# Fitting a minibinder to a Flavobacterium ERAP1-like domain

A phenylalanine on a target helix lay in the middle of the binding site, between a hydrophobic patch and a more polar stretch leading into a loop. It belongs to the ERAP1-like C-terminal domain-containing protein of Flavobacterium muglaense, here paired with a 65-residue helical minibinder.

Target sequence: MSGFFGALFLSDKEVKKSFESNFDKIEKQEIRKLMMILSASNIDTLYSKTKVTTEYNDRNWASYFATGNLKYIDNIIANVPYENERTDLSLFLAGASAKWSLCSNAKQDELVKKHLTGLKDKNENIKEILQEDPQYFKNKMVQIIKEQRLKGIWN

Starting binder: MSEEAREFIREGKELAGEASRVMGEPVGEAIRFLIEIFESSKDKEAFMRALRLFFERLRRRIRSR

The predicted pose of the binder on its target:
Amino acid sequence: MSGFFGALFLSDKEVKKSFESNFDKIEKQEIRKLMMILSASNIDTLYSKTKVTTEYNDRNWASYFATGNLKYIDNIIANVPYENERTDLSLFLAGASAKWSLCSNAKQDELVKKHLTGLKDKNENIKEILQEDPQYFKNKMVQIIKEQRLKGIWN
Amino acid sequence: MSEEAREFIREGKELAGEASRVMGEPVGEAIRFLIEIFESSKDKEAFMRALRLFFERLRRRIRSR
């Protein structure tokens, strides 16, 4: 939700202002505080600081869905090379989930597919993402984790 | 709760379904979240006007697809 509304408020100031005028009508305090924080903050500043996590990828997907802005897809693409990480599990998961989610969404969203298609000749990872299905990437992720656990690296 | 508020909730749930089909499930989830907030809100009249602005923007995006 934070990625969705944070980006929505950044992209549509009339909607933002209208919601701000009504935050005091939200009954649940935790929700009211969250909306106030999202309205007062710049989510793109958050994106510049914390980049290589699965939460970052998920947040950018929500921001893309709220706005249609391709920059949020590009933020996810930048994490794809971390699938090659074999030491830090969190970095690997960020990369693997980026590849899986790009593959899955490219099959369901024409704008995502068109954007990735425009990049495939310059990026072998994107070519693979467009050629394979989501199950391939899920199976690959599981297999890599299994191998690293057998080596005693990722417990 | 007024008849207008009940009708607005129904309209919002219908929009959430359509948005999920046309724009993706995360958009439908956002709409359902807003409807839950609205259902429990202290002053539905003013909040309904704010939500209608957002819903109209979404309807335009749906029509353009």

Nothing was measured in the lab: every structure and outcome here was computed.

In the starting model, the binder's second helix laid Pro26, Val27, Ala30, Phe33, Leu34 and Ile37 across a hydrophobic target surface that included Phe4, Phe5, Phe19, Ile31 and Phe65. Its third helix ran from target Lys25, past the central Phe19, to the acidic Asp12 and Glu14. Each round applied substitutions to the running best binder and was judged against it.

## Round 1: Phe54 to Leu

With Phe54 changed to Leu, the complex was predicted to form far less readily. From the binder's third helix, the ring had reached target Phe4, Leu8, Val15 and Phe19, whereas leucine kept only Leu8. The broad aromatic side chain probably suited this hydrophobic hollow better, and it stayed.

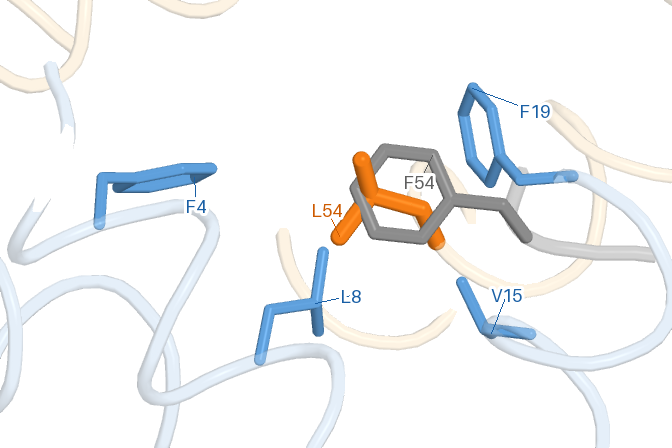
Binder Phe54 to Leu, with the old side chain gray, the new one orange, and target Phe4, Leu8, Val15 and Phe19 blue. Throughout, dashed lines are the polar contacts of just the one model drawn; the text counts only contacts that most of the models share.

## Round 2: Met23 to Phe and Leu34 to Phe

In the variant with Met23 and Leu34 both changed to Phe, the modelled interaction was greatly weakened, and the binder could not be placed reliably. Its Leu34 had rested against target Phe5 and Phe19, while Met23, on the first helix, only grazed target Phe65. A ring at 34 may have crowded the interface, but either substitution could have been responsible.

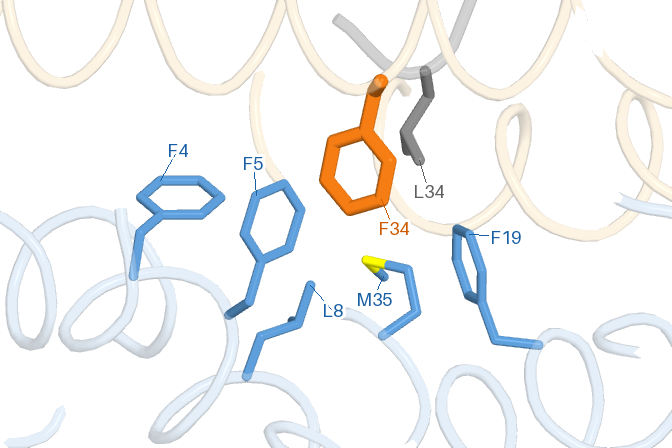
Binder Leu34 to Phe among target Phe4, Phe5, Leu8, Phe19 and Met35.

## Round 3: Ile37 to Glu and Phe47 to Tyr

Predicted binding fell sharply with Ile37 to Glu and Phe47 to Tyr. Binder Ile37 had covered target Ile26 and Ile31, and binder Phe47 had lain against target Asn22 and Ile26. No dependable arrangement emerged. Burying a carboxylate between isoleucines was a plausible cost, though the tyrosine hydroxyl may have contributed.

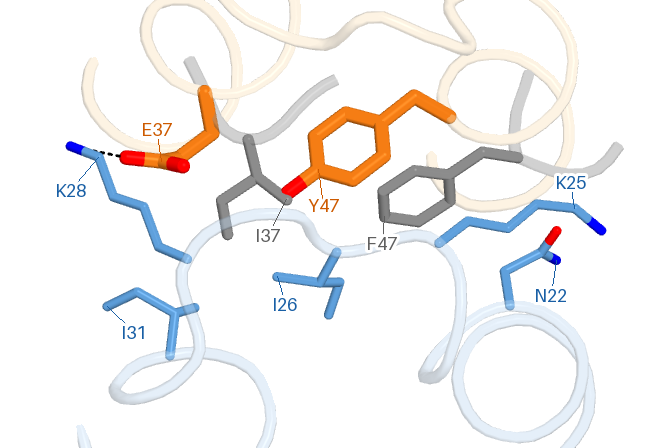
Binder Ile37 to Glu and Phe47 to Tyr near target Asn22, Lys25, Ile26 and Ile31.

## Round 4: Ala46 to Leu and Arg57 to Leu

The variant carrying Ala46 to Leu and Arg57 to Leu was predicted to bind far worse, and its placement was uncertain. On the binder's third helix, Ala46 had touched target Lys25, and Arg57 had formed salt bridges with target Asp12 and Glu14. Added bulk at the first position and lost charge at the second could each have hurt.

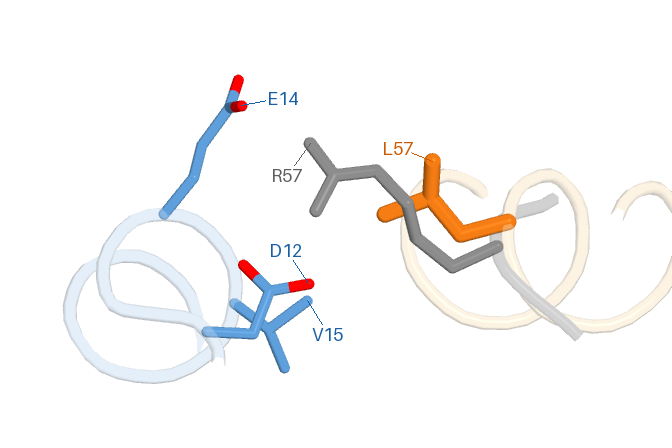
Binder Arg57 to Leu, overlaid on the earlier pose, with target Asp12, Glu14 and Val15.

## Round 5: Ser40 to Glu and Arg57 to Tyr

After Ser40 to Glu and Arg57 to Tyr, the complex was expected to form much less readily, with no trustworthy geometry. Tyrosine could not replace arginine's charge beside the target's acidic pair. Binder Ser40, on the second helix, had brushed target Glu27, so glutamate there may have added repulsion.

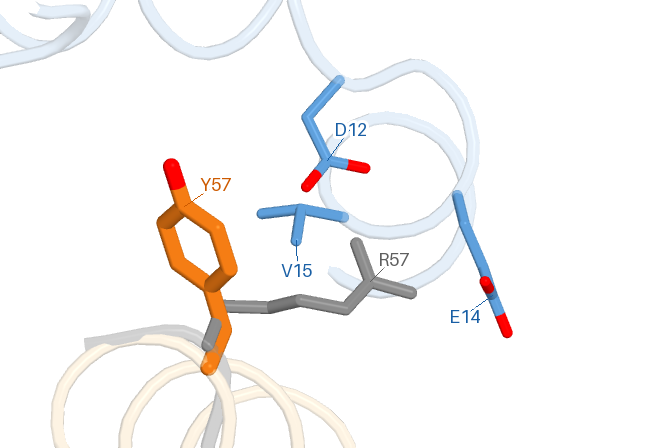
Binder Arg57 to Tyr, overlaid on the earlier pose, with target Asp12, Glu14 and Val15.

## Round 6: Leu51 to Ile

In the Leu51 to Ile variant, the predicted interaction was strengthened, and it became the running best. Leucine on the binder's third helix had packed against target Phe19, while isoleucine only skimmed it. The side chain stayed hydrophobic and branched closer to the backbone, but the contacts did not explain the gain.

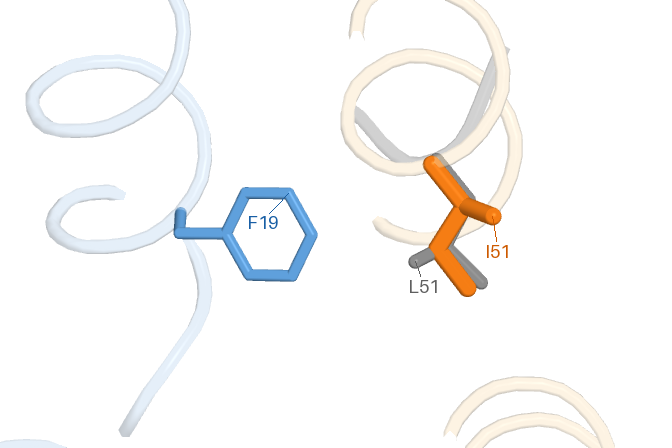
Binder Leu51 to Ile beside target Phe19.

## Round 7: Met23 to Glu and Leu34 to Ile

Computed binding dropped steeply with Met23 to Glu and Leu34 to Ile. The contacts offered little explanation: binder residue 23 still grazed target Phe65 and Asp109, and residue 34 still met target Phe5 and Phe19. An acid near Asp109, or altered branching at 34, might have been unfavorable.

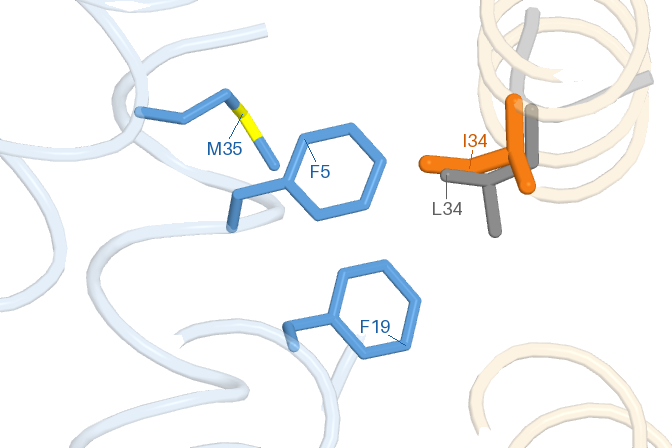
Binder Leu34 to Ile with target Phe5, Phe19 and Met35.

## Round 8: Glu29 to Arg and Phe47 to Leu

The variant combining Glu29 to Arg with Phe47 to Leu was predicted to bind about as well, and was not kept. Binder residue 29, on the second helix, hardly reached target Met1 in either form. Residue 47 exchanged target Asn22 and Ile26 for Lys25.

In the binder's loop, Ser41 took over from Lys42 in hydrogen bonding to the backbone of target Lys25, and Lys42 formed a salt bridge with target Glu27. Binder Phe54 lost target Phe19, so gains and losses may have cancelled.

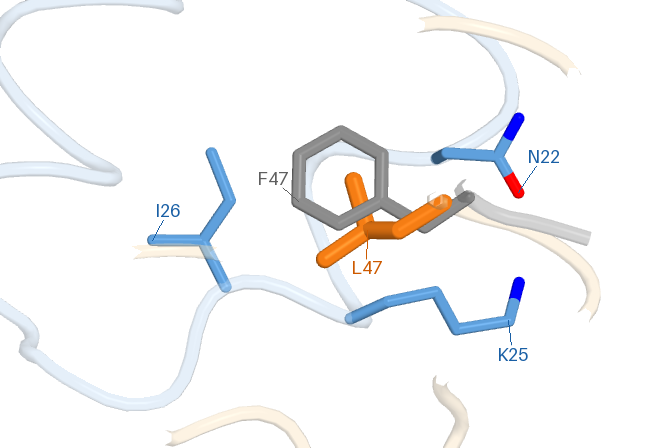
Binder Phe47 to Leu with target Asn22, Lys25 and Ile26.

## Round 9: Ile31 to Val and Phe47 to Leu

With binder Ile31 changed to Val and Phe47 to Leu, the complex was predicted to form more readily, and both substitutions joined Ile51 in the running best. Leu47 again leaned on target Lys25, binder Ser41 and Lys42 made the same new polar contacts, and Phe54 again left target Phe19.

Binder residue 31, on the second helix, had no consistent target contact before or after. Since round 8 showed the same contact changes without a gain, the difference presumably lay in an indirect effect of Val31 or in retaining Glu29.

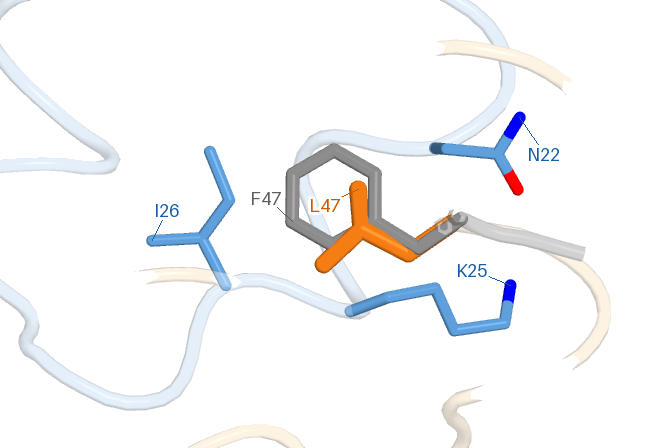
Binder Phe47 to Leu beside target Asn22, Lys25 and Ile26.

## Round 10: Met23 to Tyr and Leu34 to Lys

In the variant with Met23 to Tyr and Leu34 to Lys, the computed interaction was severely weakened, leaving no credible docking. Binder Met23 had been peripheral, whereas Leu34 had sat against target Phe5 and Phe19. Pushing a charge between those rings seemed the likelier cause, although it was not tested alone.

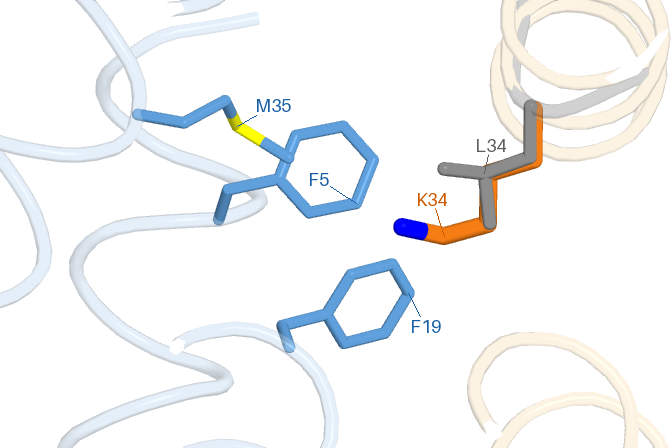
Binder Leu34 to Lys, overlaid on the earlier pose, with target Phe5, Phe19 and Met35.

## Round 11: Phe54 to Leu

Predicted binding went down when Phe54 to Leu was made in the newer running best. Here phenylalanine had contacted target Phe4 and Leu8, while leucine reached Phe5, Leu8, Val15 and Phe19. Binder Arg61 lost its hydrogen bond to the backbone of target Ala66, and binder Arg65 left target Leu111. As in round 1, leucine missed target Phe4, suggesting that this pairing of rings mattered more than wider contact.

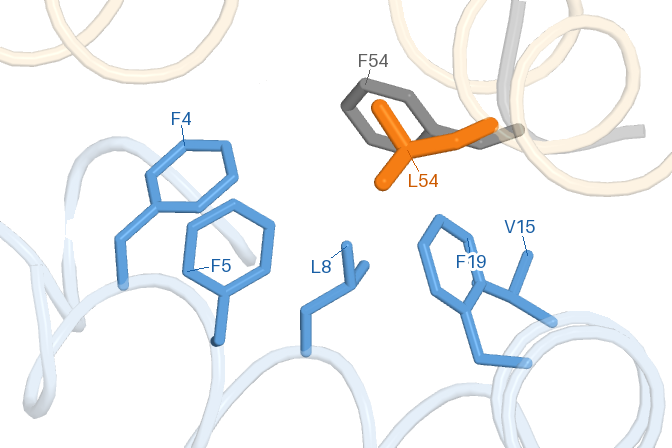
Binder Phe54 to Leu among target Phe4, Phe5, Leu8, Val15 and Phe19.

## Round 12: Leu34 to Lys and Leu53 to Ile

The variant with Leu34 to Lys and Leu53 to Ile was expected to bind much worse, and its position was unresolved. Binder Leu53, on the third helix, had lain along target Glu14 and Val15. Lysine at 34 had now fared badly with different partners, adding to the suspicion that target Phe5 and Phe19 disfavored a charged neighbor.

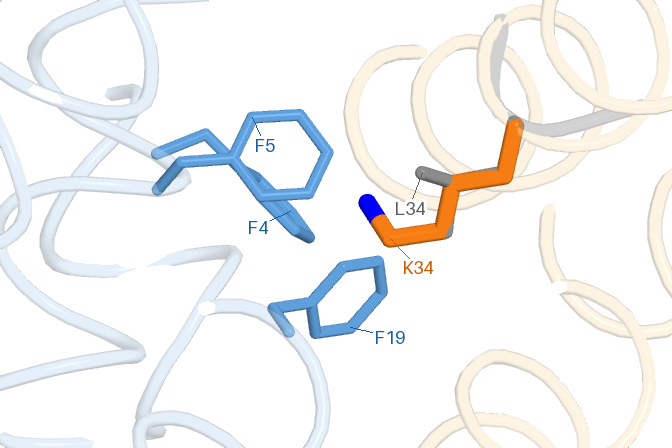
Binder Leu34 to Lys, overlaid on the earlier pose, with target Phe4, Phe5 and Phe19.

## Round 13: Ser40 to Val and Phe54 to Leu

Given Ser40 to Val and Phe54 to Leu, the modelled complex formed less readily. Binder Val40 packed against target Glu27, while binder Lys42 traded its salt bridge to that residue for a backbone hydrogen bond. Leu54 met target Leu8, Val15 and Phe19 but again missed Phe4, and round 11 suggested that this substitution could account for the decline.

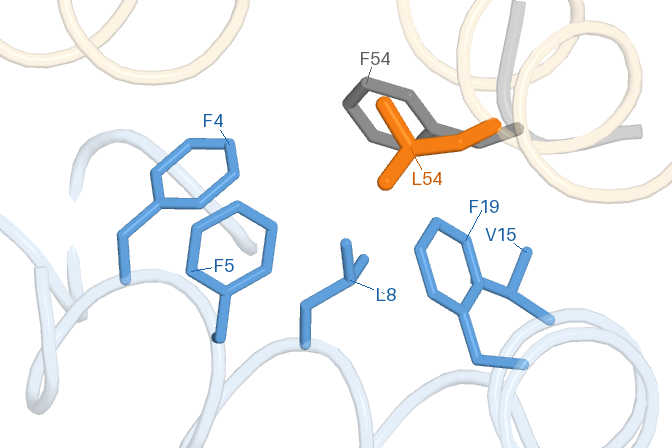
Binder Phe54 to Leu with target Phe4, Phe5, Leu8, Val15 and Phe19.

## Round 14: Arg57 to Val

In the Arg57 to Val variant, the predicted interaction was greatly weakened. The binder's arginine had bridged target Asp12 and Glu14, whereas the short, neutral valine scarcely reached Asp12 and Val15. This isolated position 57 as rounds 4 and 5 had not, and pointed to a need for a long, positively charged side chain.

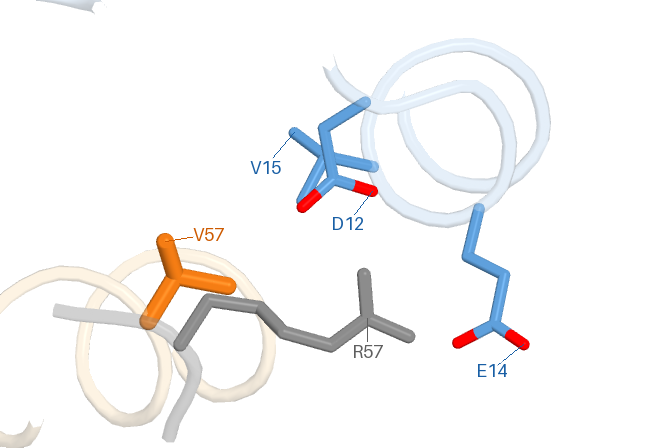
Binder Arg57 to Val with target Asp12, Glu14 and Val15.

## Round 15: Met23 to Tyr and Phe54 to His

Modelled binding plunged with Met23 to Tyr and Phe54 to His, and no reliable complex was obtained. Histidine is smaller and more polar than phenylalanine, probably a poor match for target Phe4 and Leu8. An effect of the binder's new tyrosine, near target Phe65 and Asp109, could not be excluded.

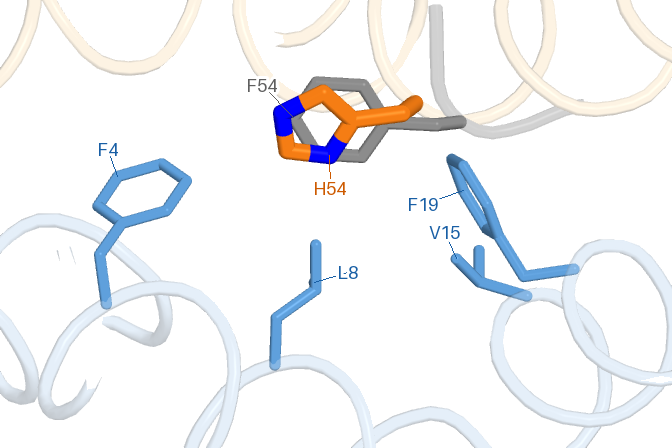
Binder Phe54 to His among target Phe4, Leu8, Val15 and Phe19.

## Round 16: Lys42 to His and Leu47 to Phe

The variant with Lys42 to His and Leu47 to Phe was predicted to bind worse. Binder His42 touched target Lys25 and offered Glu27 a hydrogen bond in place of the salt bridge. Phe47 returned to target Asn22 and Ile26, and binder Ser41 lost its bond to target Lys25. Undoing the loop contacts from round 9 was a plausible cause, though the substitutions could not be separated.

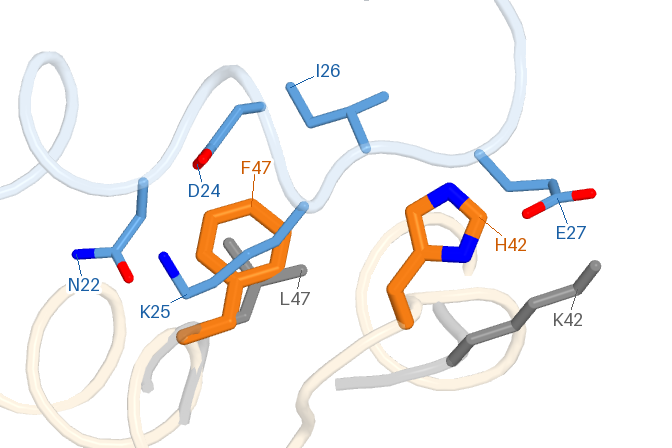
Binder Lys42 to His and Leu47 to Phe with target Asn22, Lys25, Ile26 and Glu27.

## Round 17: Glu29 to Arg and Ala46 to Gly

After Glu29 to Arg and Ala46 to Gly, the complex was expected to form more readily, and both entered the running best. Binder Ala46 had rested on target Lys25, whereas Gly46 made a backbone hydrogen bond to target Asn22. Binder Leu47 also gained target Asn22, and Ala50 gained target Phe19. Removing the methyl group may have let the third helix settle closer. Arg29 only brushed target Met1, but could have shared the credit.

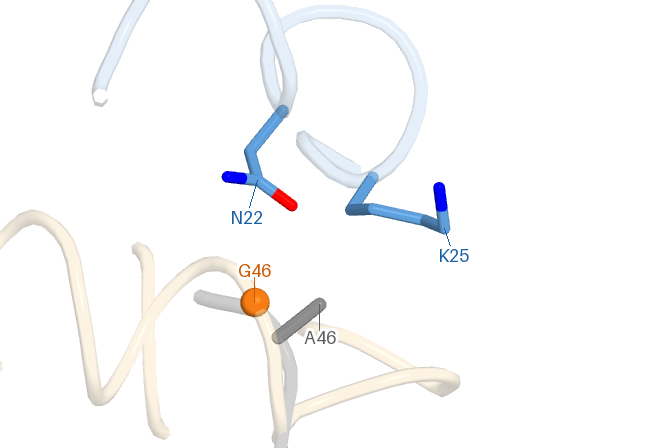
Binder Ala46 to Gly beside target Asn22 and Lys25.

## Round 18: Phe54 to His and Ile62 to Leu

In the variant with Phe54 to His and Ile62 to Leu, the computed interaction was drastically weakened, with no convincing placement. Binder Ile62, on the third helix, had made no lasting target contact. As in round 15, a polar ring facing target Phe4 and Leu8 was the likelier culprit.

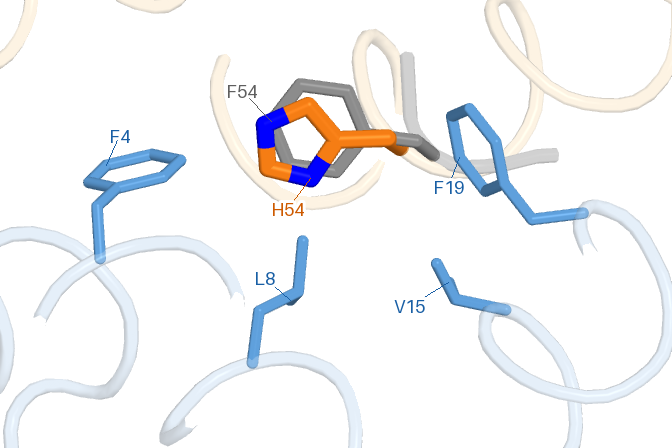
Binder Phe54 to His with target Phe4, Leu8, Val15 and Phe19.

## The final design and the target's preferences

The best design came from round 17 and was predicted to bind far better than the start. It carried Glu29 to Arg, Ile31 to Val, Ala46 to Gly, Phe47 to Leu and Leu51 to Ile.

Final binder: MSEEAREFIREGKELAGEASRVMGEPVGRAVRFLIEIFESSKDKEGLMRAIRLFFERLRRRIRSR

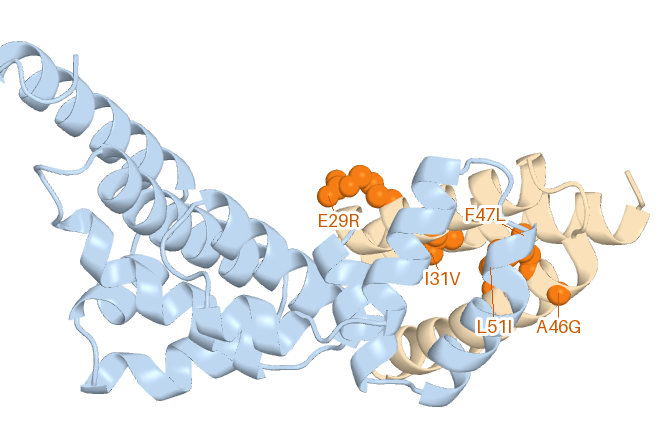
The final complex, with the target pale blue, the binder pale orange, and side chains differing from the start as orange spheres.

The predictions favored a hydrophobic center, with binder Phe54 against target Phe4 and Leu8, Leu34 against target Phe5 and Phe19, and isoleucine over leucine at 51. Binder Phe33 and Ile37 extended that surface to target Ile31.

Around it, they favored complementary polar groups: binder Arg57 for target Asp12 and Glu14, Lys42 for target Glu27, and Ser41 for the backbone of target Lys25. The smaller Gly46 and Leu47 appeared to suit target Asn22 and Lys25, although each improved the design only alongside another substitution.

The clearest things to avoid were leucine at binder position 54 and losing the long, charged side chain at 57. On the less direct evidence of paired substitutions, the predictions also disfavored histidine at 54, charge at 34 or 37, and a bulkier or differently branched side chain at 34.